# Substitutions in a nanobody against a DUF1795 domain-containing protein

The target, a DUF1795 domain-containing protein from Peptidiphaga gingivicola: MRKAVGPPGAFKIEPNLILEEISHPGVSLEDWTRQALSKLKRDFPSLRLIDVAQTHLGGVTAHVIWATRTFEFSTTQIEYLLLTEESGVILVFTCSSADFSRLSETFAKCAQSLEAIP

The starting nanobody: QVQLQESGGGLVQPGGSLRLSCSASGSNFEDLLMGWYRQALGKQRELVANILSDGKAYYIDSVKGRFTISRDNAKNMVYLQMNSLKPEDTAVYFCNAQDLGGRLFGGYKEYWGQGTQVTVSS

Backbone model:
Amino acid sequence: MRKAVGPPGAFKIEPNLILEEISHPGVSLEDWTRQALSKLKRDFPSLRLIDVAQTHLGGVTAHVIWATRTFEFSTTQIEYLLLTEESGVILVFTCSSADFSRLSETFAKCAQSLEAIP
Amino acid sequence: QVQLQESGGGLVQPGGSLRLSCSASGSNFEDLLMGWYRQALGKQRELVANILSDGKAYYIDSVKGRFTISRDNAKNMVYLQMNSLKPEDTAVYFCNAQDLGGRLFGGYKEYWGQGTQVTVSS
């Protein structure tokens, strides 16, 4: 697991990126995404799912989960799920929702610039 | 934290059948991808079958039509029915659990049992 943290923004929330590589789970990307979404909705009833989309990172198909969660203030997470031949990769960007407009292009560029872990 | 305990292994003749069981404790079982892996002497551990919380199952080609994975979410059990057993199925069989909920507010975790021996010989 790797983590990067940016300077604090709105509500003193530090934008961050988490990258985790796992062994390939032995299921399709579609089924992995469906399982992940089902668990998120069950475990986090305050979660607001904004979109689930398909994209490509370095030629590899990825699913993108865009969600917000509000406690005292709203936070936004963008989570990428992708499979390589031997691995699953999870990439998550988090920031306060108030900062998302400002940071969204940076998150997308970071995702496109990251090489998949072999 | 999840603890897994396998049972049901043993010695069987070619063409015979065995049913492996795995009990899971210490977690929300319905959130887990359950599976069976096997490791033959001198070989790497390989997937045999996985089953999602909704019952959708995956199998490697060498066991399709012979093995059936199933789960009982009410009893926190997963099973592997192994029919038409062959000598090449001889291995230690491990129960596996994966929490595939992604990183949104939680993380990936993987759990293994200690294994149960299956031996197929005359």

Numbering is sequential along each chain, not by an antibody scheme. The structures and outcomes here were all computed, not measured.

The site spanned the target's loop around Pro25 and Val27, a helix from Asp31 to Asp43, and strands carrying Glu20, Ile22, Gln77 and Glu79. The nanobody's CDR1 and CDR2 met the loop and helix, while CDR3 reached across to the strands. Each design was compared with the baseline, the best design up to that point.

## D31S, K56V and G101Y

The nanobody's Asp31 formed a salt bridge with target Arg42, and its Lys56 formed one with the target's own Asp31. Gly101 grazed target Ala36 and Lys39. Engineered into the baseline, D31S, K56V and G101Y loosened predicted binding greatly. No reliable pose emerged, though removing charged partners while adding bulk beside the helix could plausibly be costly.

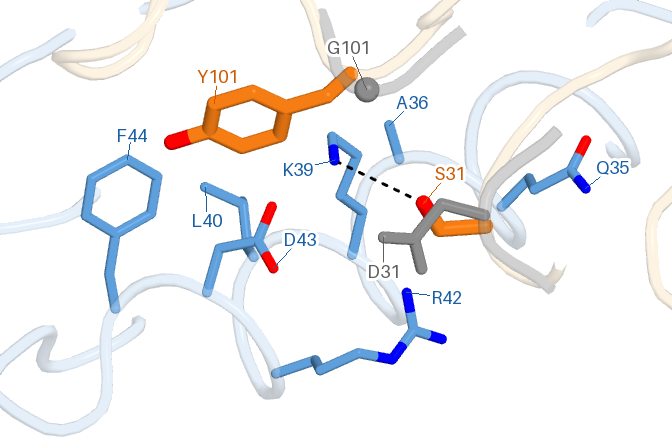
D31S and G101Y near target Gln35, Lys39 and Arg42, with old side chains gray, new ones orange and target residues blue. Dashes in these pictures mark polar contacts in a single prediction; the text counts only contacts that most of the models share.

## S53L and L100F

The nanobody's Ser53 brushed target Gln35, while Leu100 rested against Pro25 and Trp32. The thing to know about S53L with L100F is that the pair sharply weakened the predicted interaction. The model could not place this nanobody with confidence, so crowding by the larger side chains is only a guess.

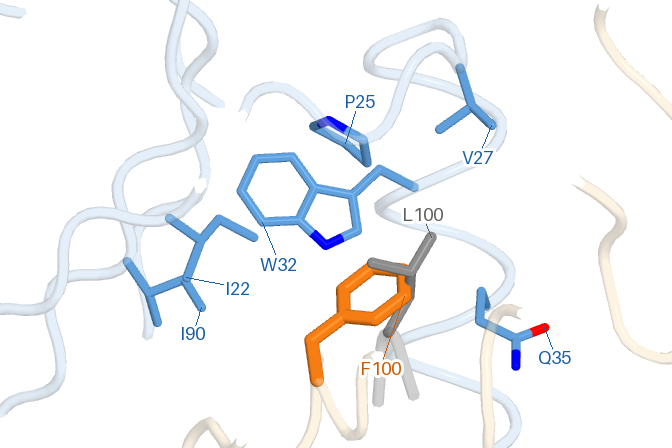
L100F near target Pro25, Val27 and Trp32.

## D31E and G101Q

Besides pairing with target Arg42, the nanobody's Asp31 lay against Lys39 and close to the like-charged Asp43. Gly101 sat at the edge of the same helix. With D31E and G101Q in place, predicted binding was far weaker than for the baseline. The pose was uncertain. Glutamate kept the charge, so the trouble may have been added length at either position.

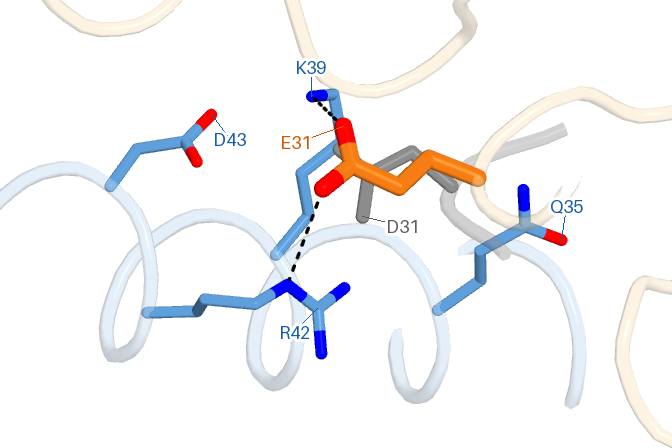
D31E near target Lys39, Arg42 and Asp43.

## R103Y, F105L and Y108F

In CDR3, Arg103 formed a salt bridge with target Glu20, Phe105 touched Phe44 and Leu47, and Tyr108 touched Ile22. Modeling suggested that R103Y, F105L and Y108F together loosened binding. There was no dependable pose to inspect, although tyrosine could not have replaced arginine's charge.

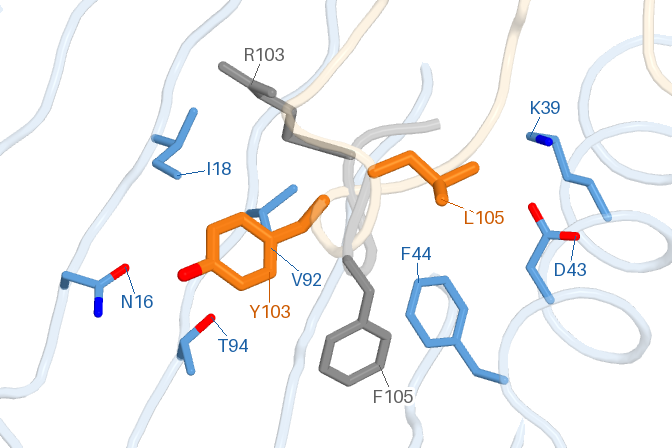
R103Y and F105L near target Ile18, Phe44 and Val92.

## D54S, L100Y and Y108F

The nanobody's Asp54 paired with target Arg34, Leu100 lay against Pro25 and Trp32, and Tyr108 against Ile22. The predicted effect of D54S, L100Y and Y108F was a large reduction in binding. No convincing complex resulted. Losing the salt bridge or fitting a ring beside Trp32 might have contributed. The starting sequence remained the baseline.

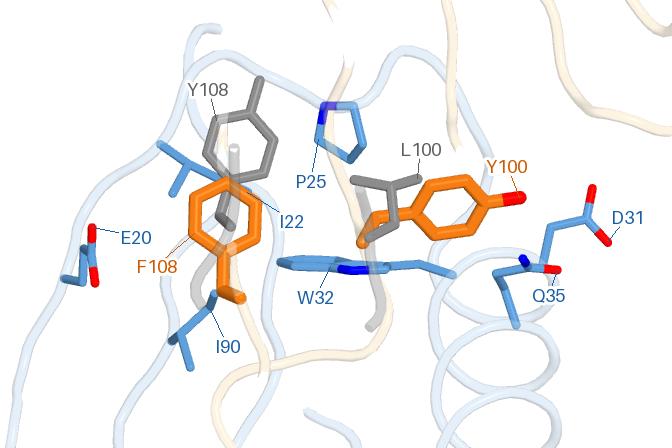
L100Y and Y108F near target Ile22, Pro25 and Trp32.

## L104F and F105H

The nanobody's Leu104 touched target Ile65, Gln77 and Glu79, while Phe105 covered Phe44 and Leu47. L104F and F105H were evaluated together, and the prediction for binding was favorable.

Phe104 reached target Leu40, Phe44, Leu47 and Arg69 while staying against Gln77, and His105 retained only Phe44. The ring at 104 seems to have taken over the hydrophobic patch from its neighbor, perhaps offsetting a hydrogen bond lost between the nanobody's Gln98 and target Pro25. This design became the baseline.

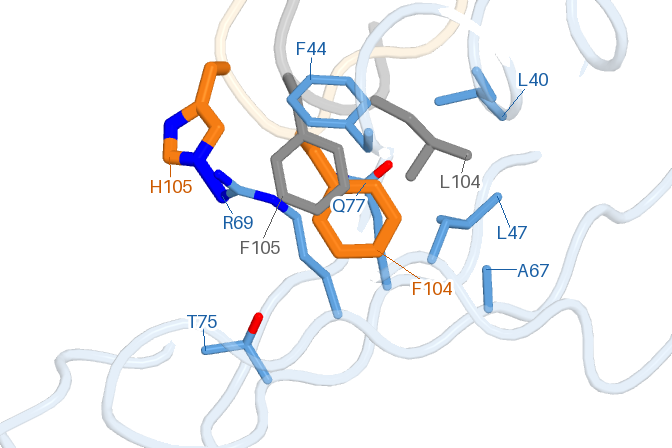
L104F and F105H near target Leu40, Phe44, Leu47 and Gln77.

## G101S and G107K

The nanobody's Gly101 skimmed target Ala36, Lys39 and Glu79, and Gly107 skimmed Glu20. Introduced into the baseline, G101S and G107K tightened predicted binding.

The new side chains did little to explain this: Ser101 only grazed target Asp43 and Phe44, and Lys107 had no consistent partner. Elsewhere, the nanobody's Tyr37 gained contact with target Ser23 and a hydrogen bond to the His24 backbone, while some packing with Val27 and Lys39 disappeared. Replacing flexible glycines may have altered how CDR3 sat. Both substitutions were carried forward.

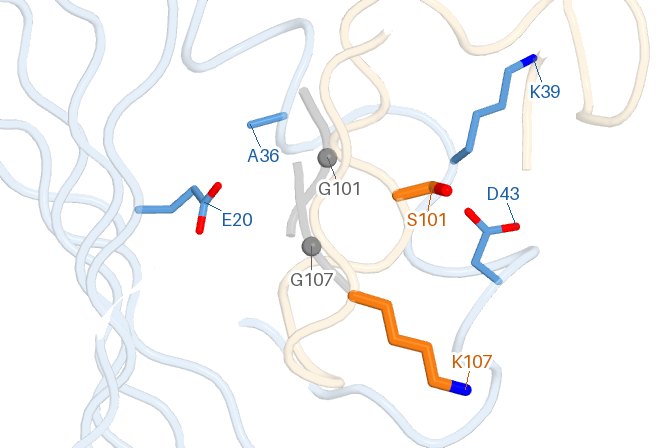
G101S and G107K near target Glu20, Lys39 and Asp43.

## G106I and Y108M

The nanobody's Gly106 lightly touched target Met1 and Ile18, and Tyr108 now lay across Glu20, Ile22 and Ile90. The notable thing about G106I with Y108M was a much weaker predicted interaction. The nanobody had no trustworthy placement. Glycine permits turns that branched isoleucine resists, which might have mattered here.

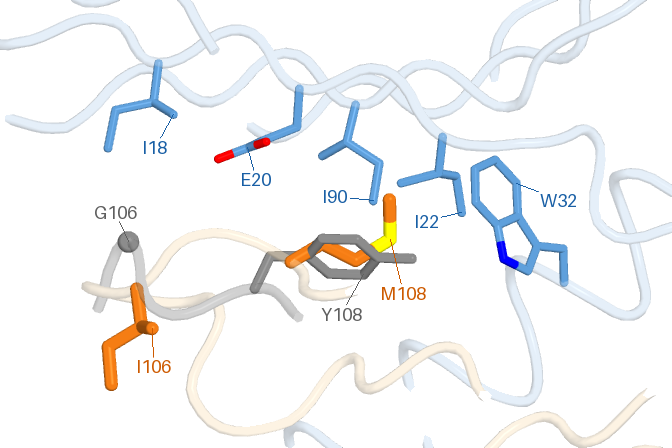
G106I and Y108M near target Ile18, Glu20, Ile22 and Ile90.

## S101F and R103S

The nanobody's Ser101 made only glancing contacts. Arg103 had by now shifted to a salt bridge with target Glu79 and a hydrogen bond to the Ala36 backbone. With S101F and R103S in place, predicted binding was far weaker than for the baseline.

Phe101 lay along target Trp32, Gln35, Ala36 and Lys39, and Ser103 touched Phe44 and bonded through its backbone to Gln77. The added packing apparently could not make up for losing the salt bridge and the nanobody's Tyr37 contacts.

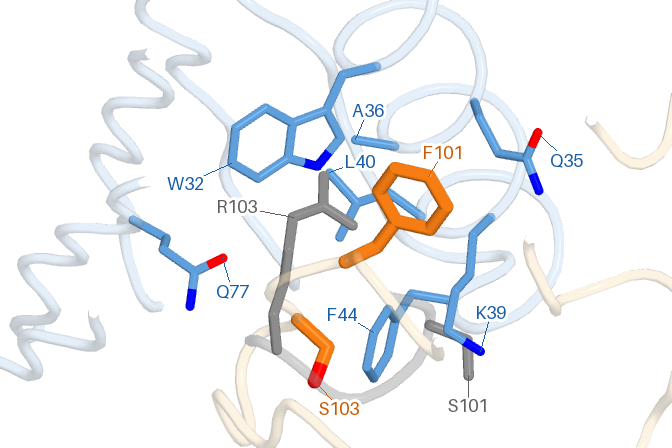
S101F and R103S near target Trp32, Ala36, Lys39 and Phe44.

## N50G and F104Y

The nanobody's Asn50 hydrogen-bonded to the backbone of target Pro25, and Phe104 nestled among Leu40, Phe44, Leu47, Gln77 and Glu79. The modeled complex suggested that N50G and F104Y, versus the baseline, loosened binding.

Gly50 merely brushed target Gly26. Tyr104 gained a hydrogen bond to Glu79 and contact with Val92 but left Phe44 and Leu47. Either the loosened hold on the loop or the repositioned ring could have been responsible.

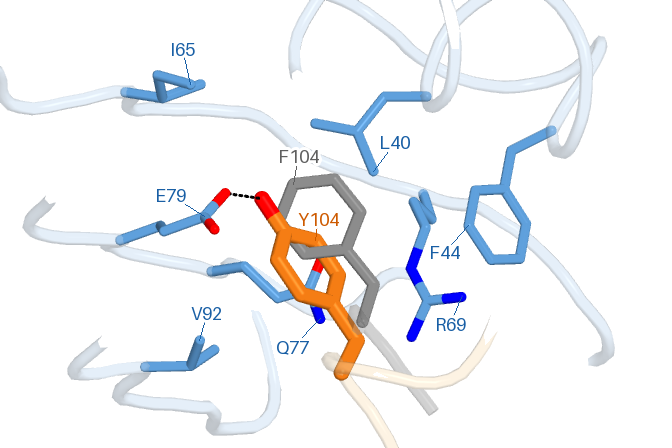
F104Y near target Leu40, Phe44, Glu79 and Val92.

## N50P, F104R and Y108V

The nanobody's Asn50 still held target Pro25, Phe104 occupied the patch around Phe44, and Tyr108 covered Glu20, Ile22 and Ile90. The predicted effect of N50P, F104R and Y108V on binding was an improvement.

Pro50 settled against target Gly26 and Val27. Arg104 kept contact with Phe44, hydrogen-bonded to Gln77 and formed a salt bridge with Glu79. Val108 stayed against Glu20 and Ile22, adding a backbone hydrogen bond to Glu20, and the nanobody's Tyr58 gained bonds to target Ser28. Arginine's long hydrocarbon stem and charged tip plausibly suited a patch that is both greasy and acidic, though no substitution can be credited alone. All three entered the baseline.

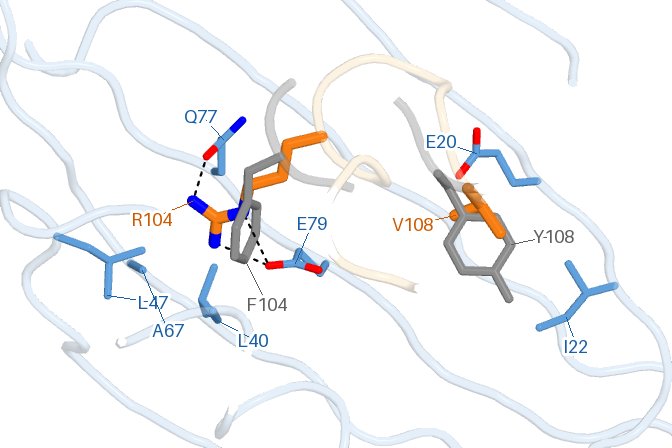
F104R and Y108V near target Glu20, Ile22, Gln77 and Glu79.

## P50R, L100Y and R104H

The nanobody's Pro50 touched target Gly26 and Val27, Leu100 touched Trp32 and Ala36, and Arg104 engaged Phe44, Gln77 and Glu79. P50R, L100Y and R104H were evaluated as a set, and the predicted effect on binding was unfavorable.

Arg50 and Tyr100 found hydrogen bonds to the target backbone at Pro25 and Ala36, respectively. His104 hydrogen-bonded to Glu79 but lacked the salt bridge and the Phe44 contact, losses that may have outweighed the new bonds.

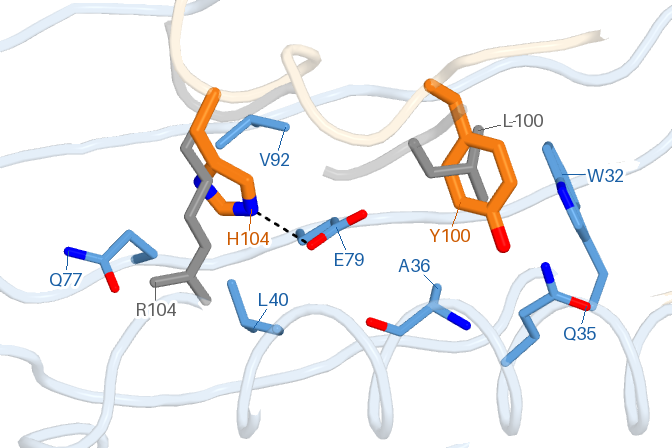
R104H and L100Y near target Trp32, Ala36, Gln77 and Glu79.

## Q98Y and R104L

The nanobody's Gln98 touched target Ile22 and bonded to the Ser23 backbone, while Arg104 bonded to Gln77 and Glu79. Built into the baseline, Q98Y and R104L loosened predicted binding.

Tyr98 kept glutamine's contacts and added a hydrogen bond to target Ser23. Leu104 lay among Leu40, Phe44, Arg69 and Val92 but made no polar bonds, and the nanobody's Asp31 and Ser53 lost their hydrogen bonds to target Gln35. Hydrophobic contact probably did not repay these polar losses.

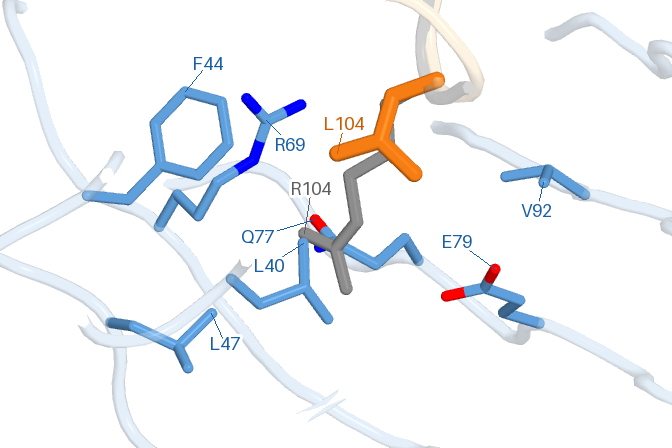
R104L near target Leu40, Phe44, Gln77 and Glu79.

## N28W, K56Q and S101Q

The nanobody's Asn28 grazed target Arg42, Lys56 paired with target Asp31, and Ser101 brushed Asp43 and Phe44. The thing to know about N28W, K56Q and S101Q is that together they greatly weakened the predicted interaction. The pose was unresolved, but the result echoed earlier designs that neutralized Lys56 or put a large residue at 101.

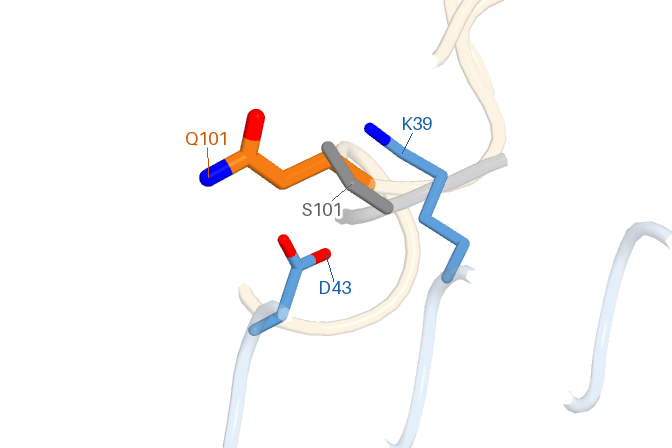
S101Q near target Lys39 and Asp43.

## L33N, Y58L and L100N

The nanobody's Leu33 lightly touched target Pro25, Trp32 and Gln35. Tyr58 lay against Val27 and hydrogen-bonded to the target's Ser28 and Asp31, while Leu100 met Trp32 and Ala36. With L33N, Y58L and L100N in place, predicted binding fell far below the baseline's. No credible pose was found. Leucine lacks tyrosine's hydroxyl, and asparagine is a poor partner for nonpolar surfaces, so several contacts may have suffered.

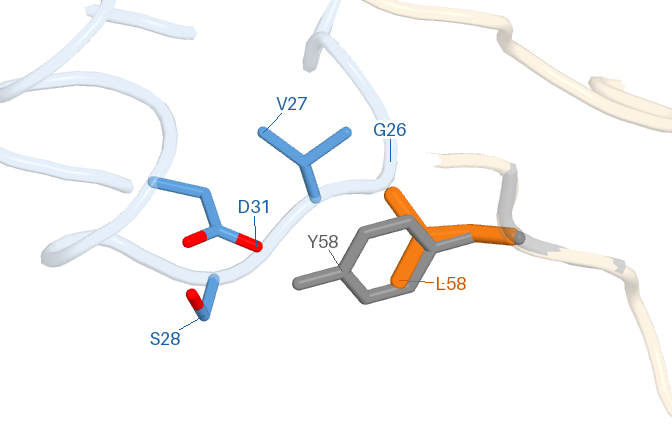
Y58L, laid onto the earlier design's pose, near target Val27, Ser28 and Asp31.

## L52Y, Q98D and R103Y

The nanobody's Leu52 sat against the target's Val27, Asp31 and Gln35, Gln98 met Ile22 and Ser23, and Arg103 engaged Ala36, Glu79 and Ile90. Modeling suggested that L52Y, Q98D and R103Y loosened binding greatly. The placement was too uncertain to read, though trading away a positive charge and adding a negative one may have suited these acidic strands poorly.

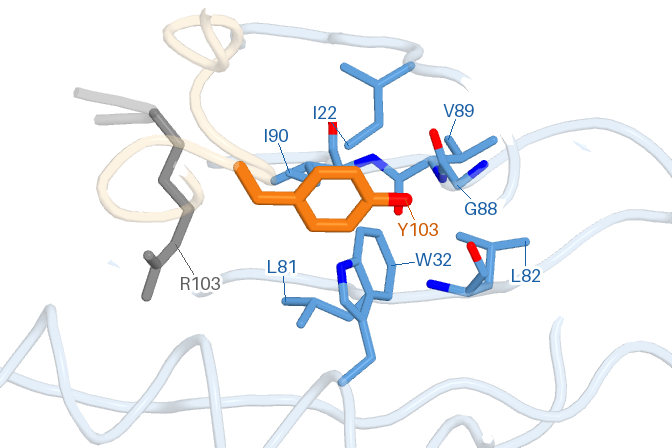
R103Y, laid onto the earlier design's pose, near target Ile22, Trp32 and Ile90.

## The final design

The best design overall was the one made by N50P, F104R and Y108V: QVQLQESGGGLVQPGGSLRLSCSASGSNFEDLLMGWYRQALGKQRELVAPILSDGKAYYIDSVKGRFTISRDNAKNMVYLQMNSLKPEDTAVYFCNAQDLSGRRHGKVKEYWGQGTQVTVSS

Relative to the start, it carried N50P, G101S, L104R, F105H, G107K and Y108V. Its predicted binding was far better, with moderate confidence in the modeled interface.

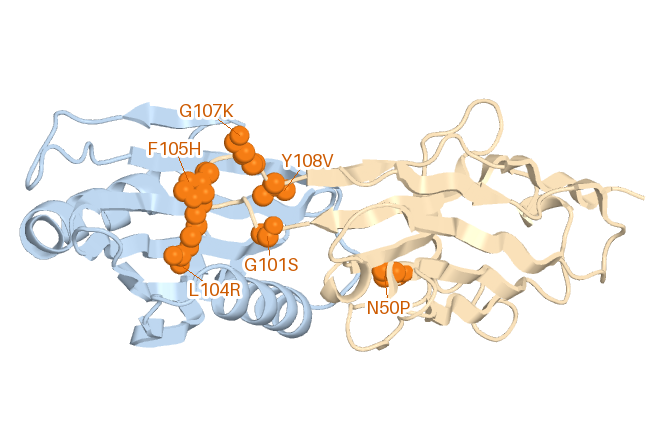
The final complex, with the target pale blue, the nanobody pale orange and side chains that differ from the start as orange spheres.

## What this target wants from a binder

Because substitutions always came in groups, these preferences are inferences. The predictions favored arginine at nanobody positions 103 and 104, both paired with target Glu79. At 104, the favored residues, phenylalanine and then arginine, each touched Phe44 and Gln77 together. Along the target's helix, the predictions favored keeping the nanobody's Asp31, Asp54 and Lys56 opposite Arg42, Arg34 and Asp31, respectively, with Ser53 bonding to Gln35.

Compact nonpolar side chains suited the remaining surface: the nanobody's Pro50 and Leu52 by target Val27, Leu100 by Trp32, and Val108 by Ile22. Its Tyr58 and Gln98 supplied hydrogen bonds to target Ser28 and Ser23.

The predictions argued against designs that removed the charged partners, replaced Leu100 with an aromatic or polar residue, or placed glutamine or an aromatic ring at 101. New contacts alone did not ensure better predicted binding when established ones were lost.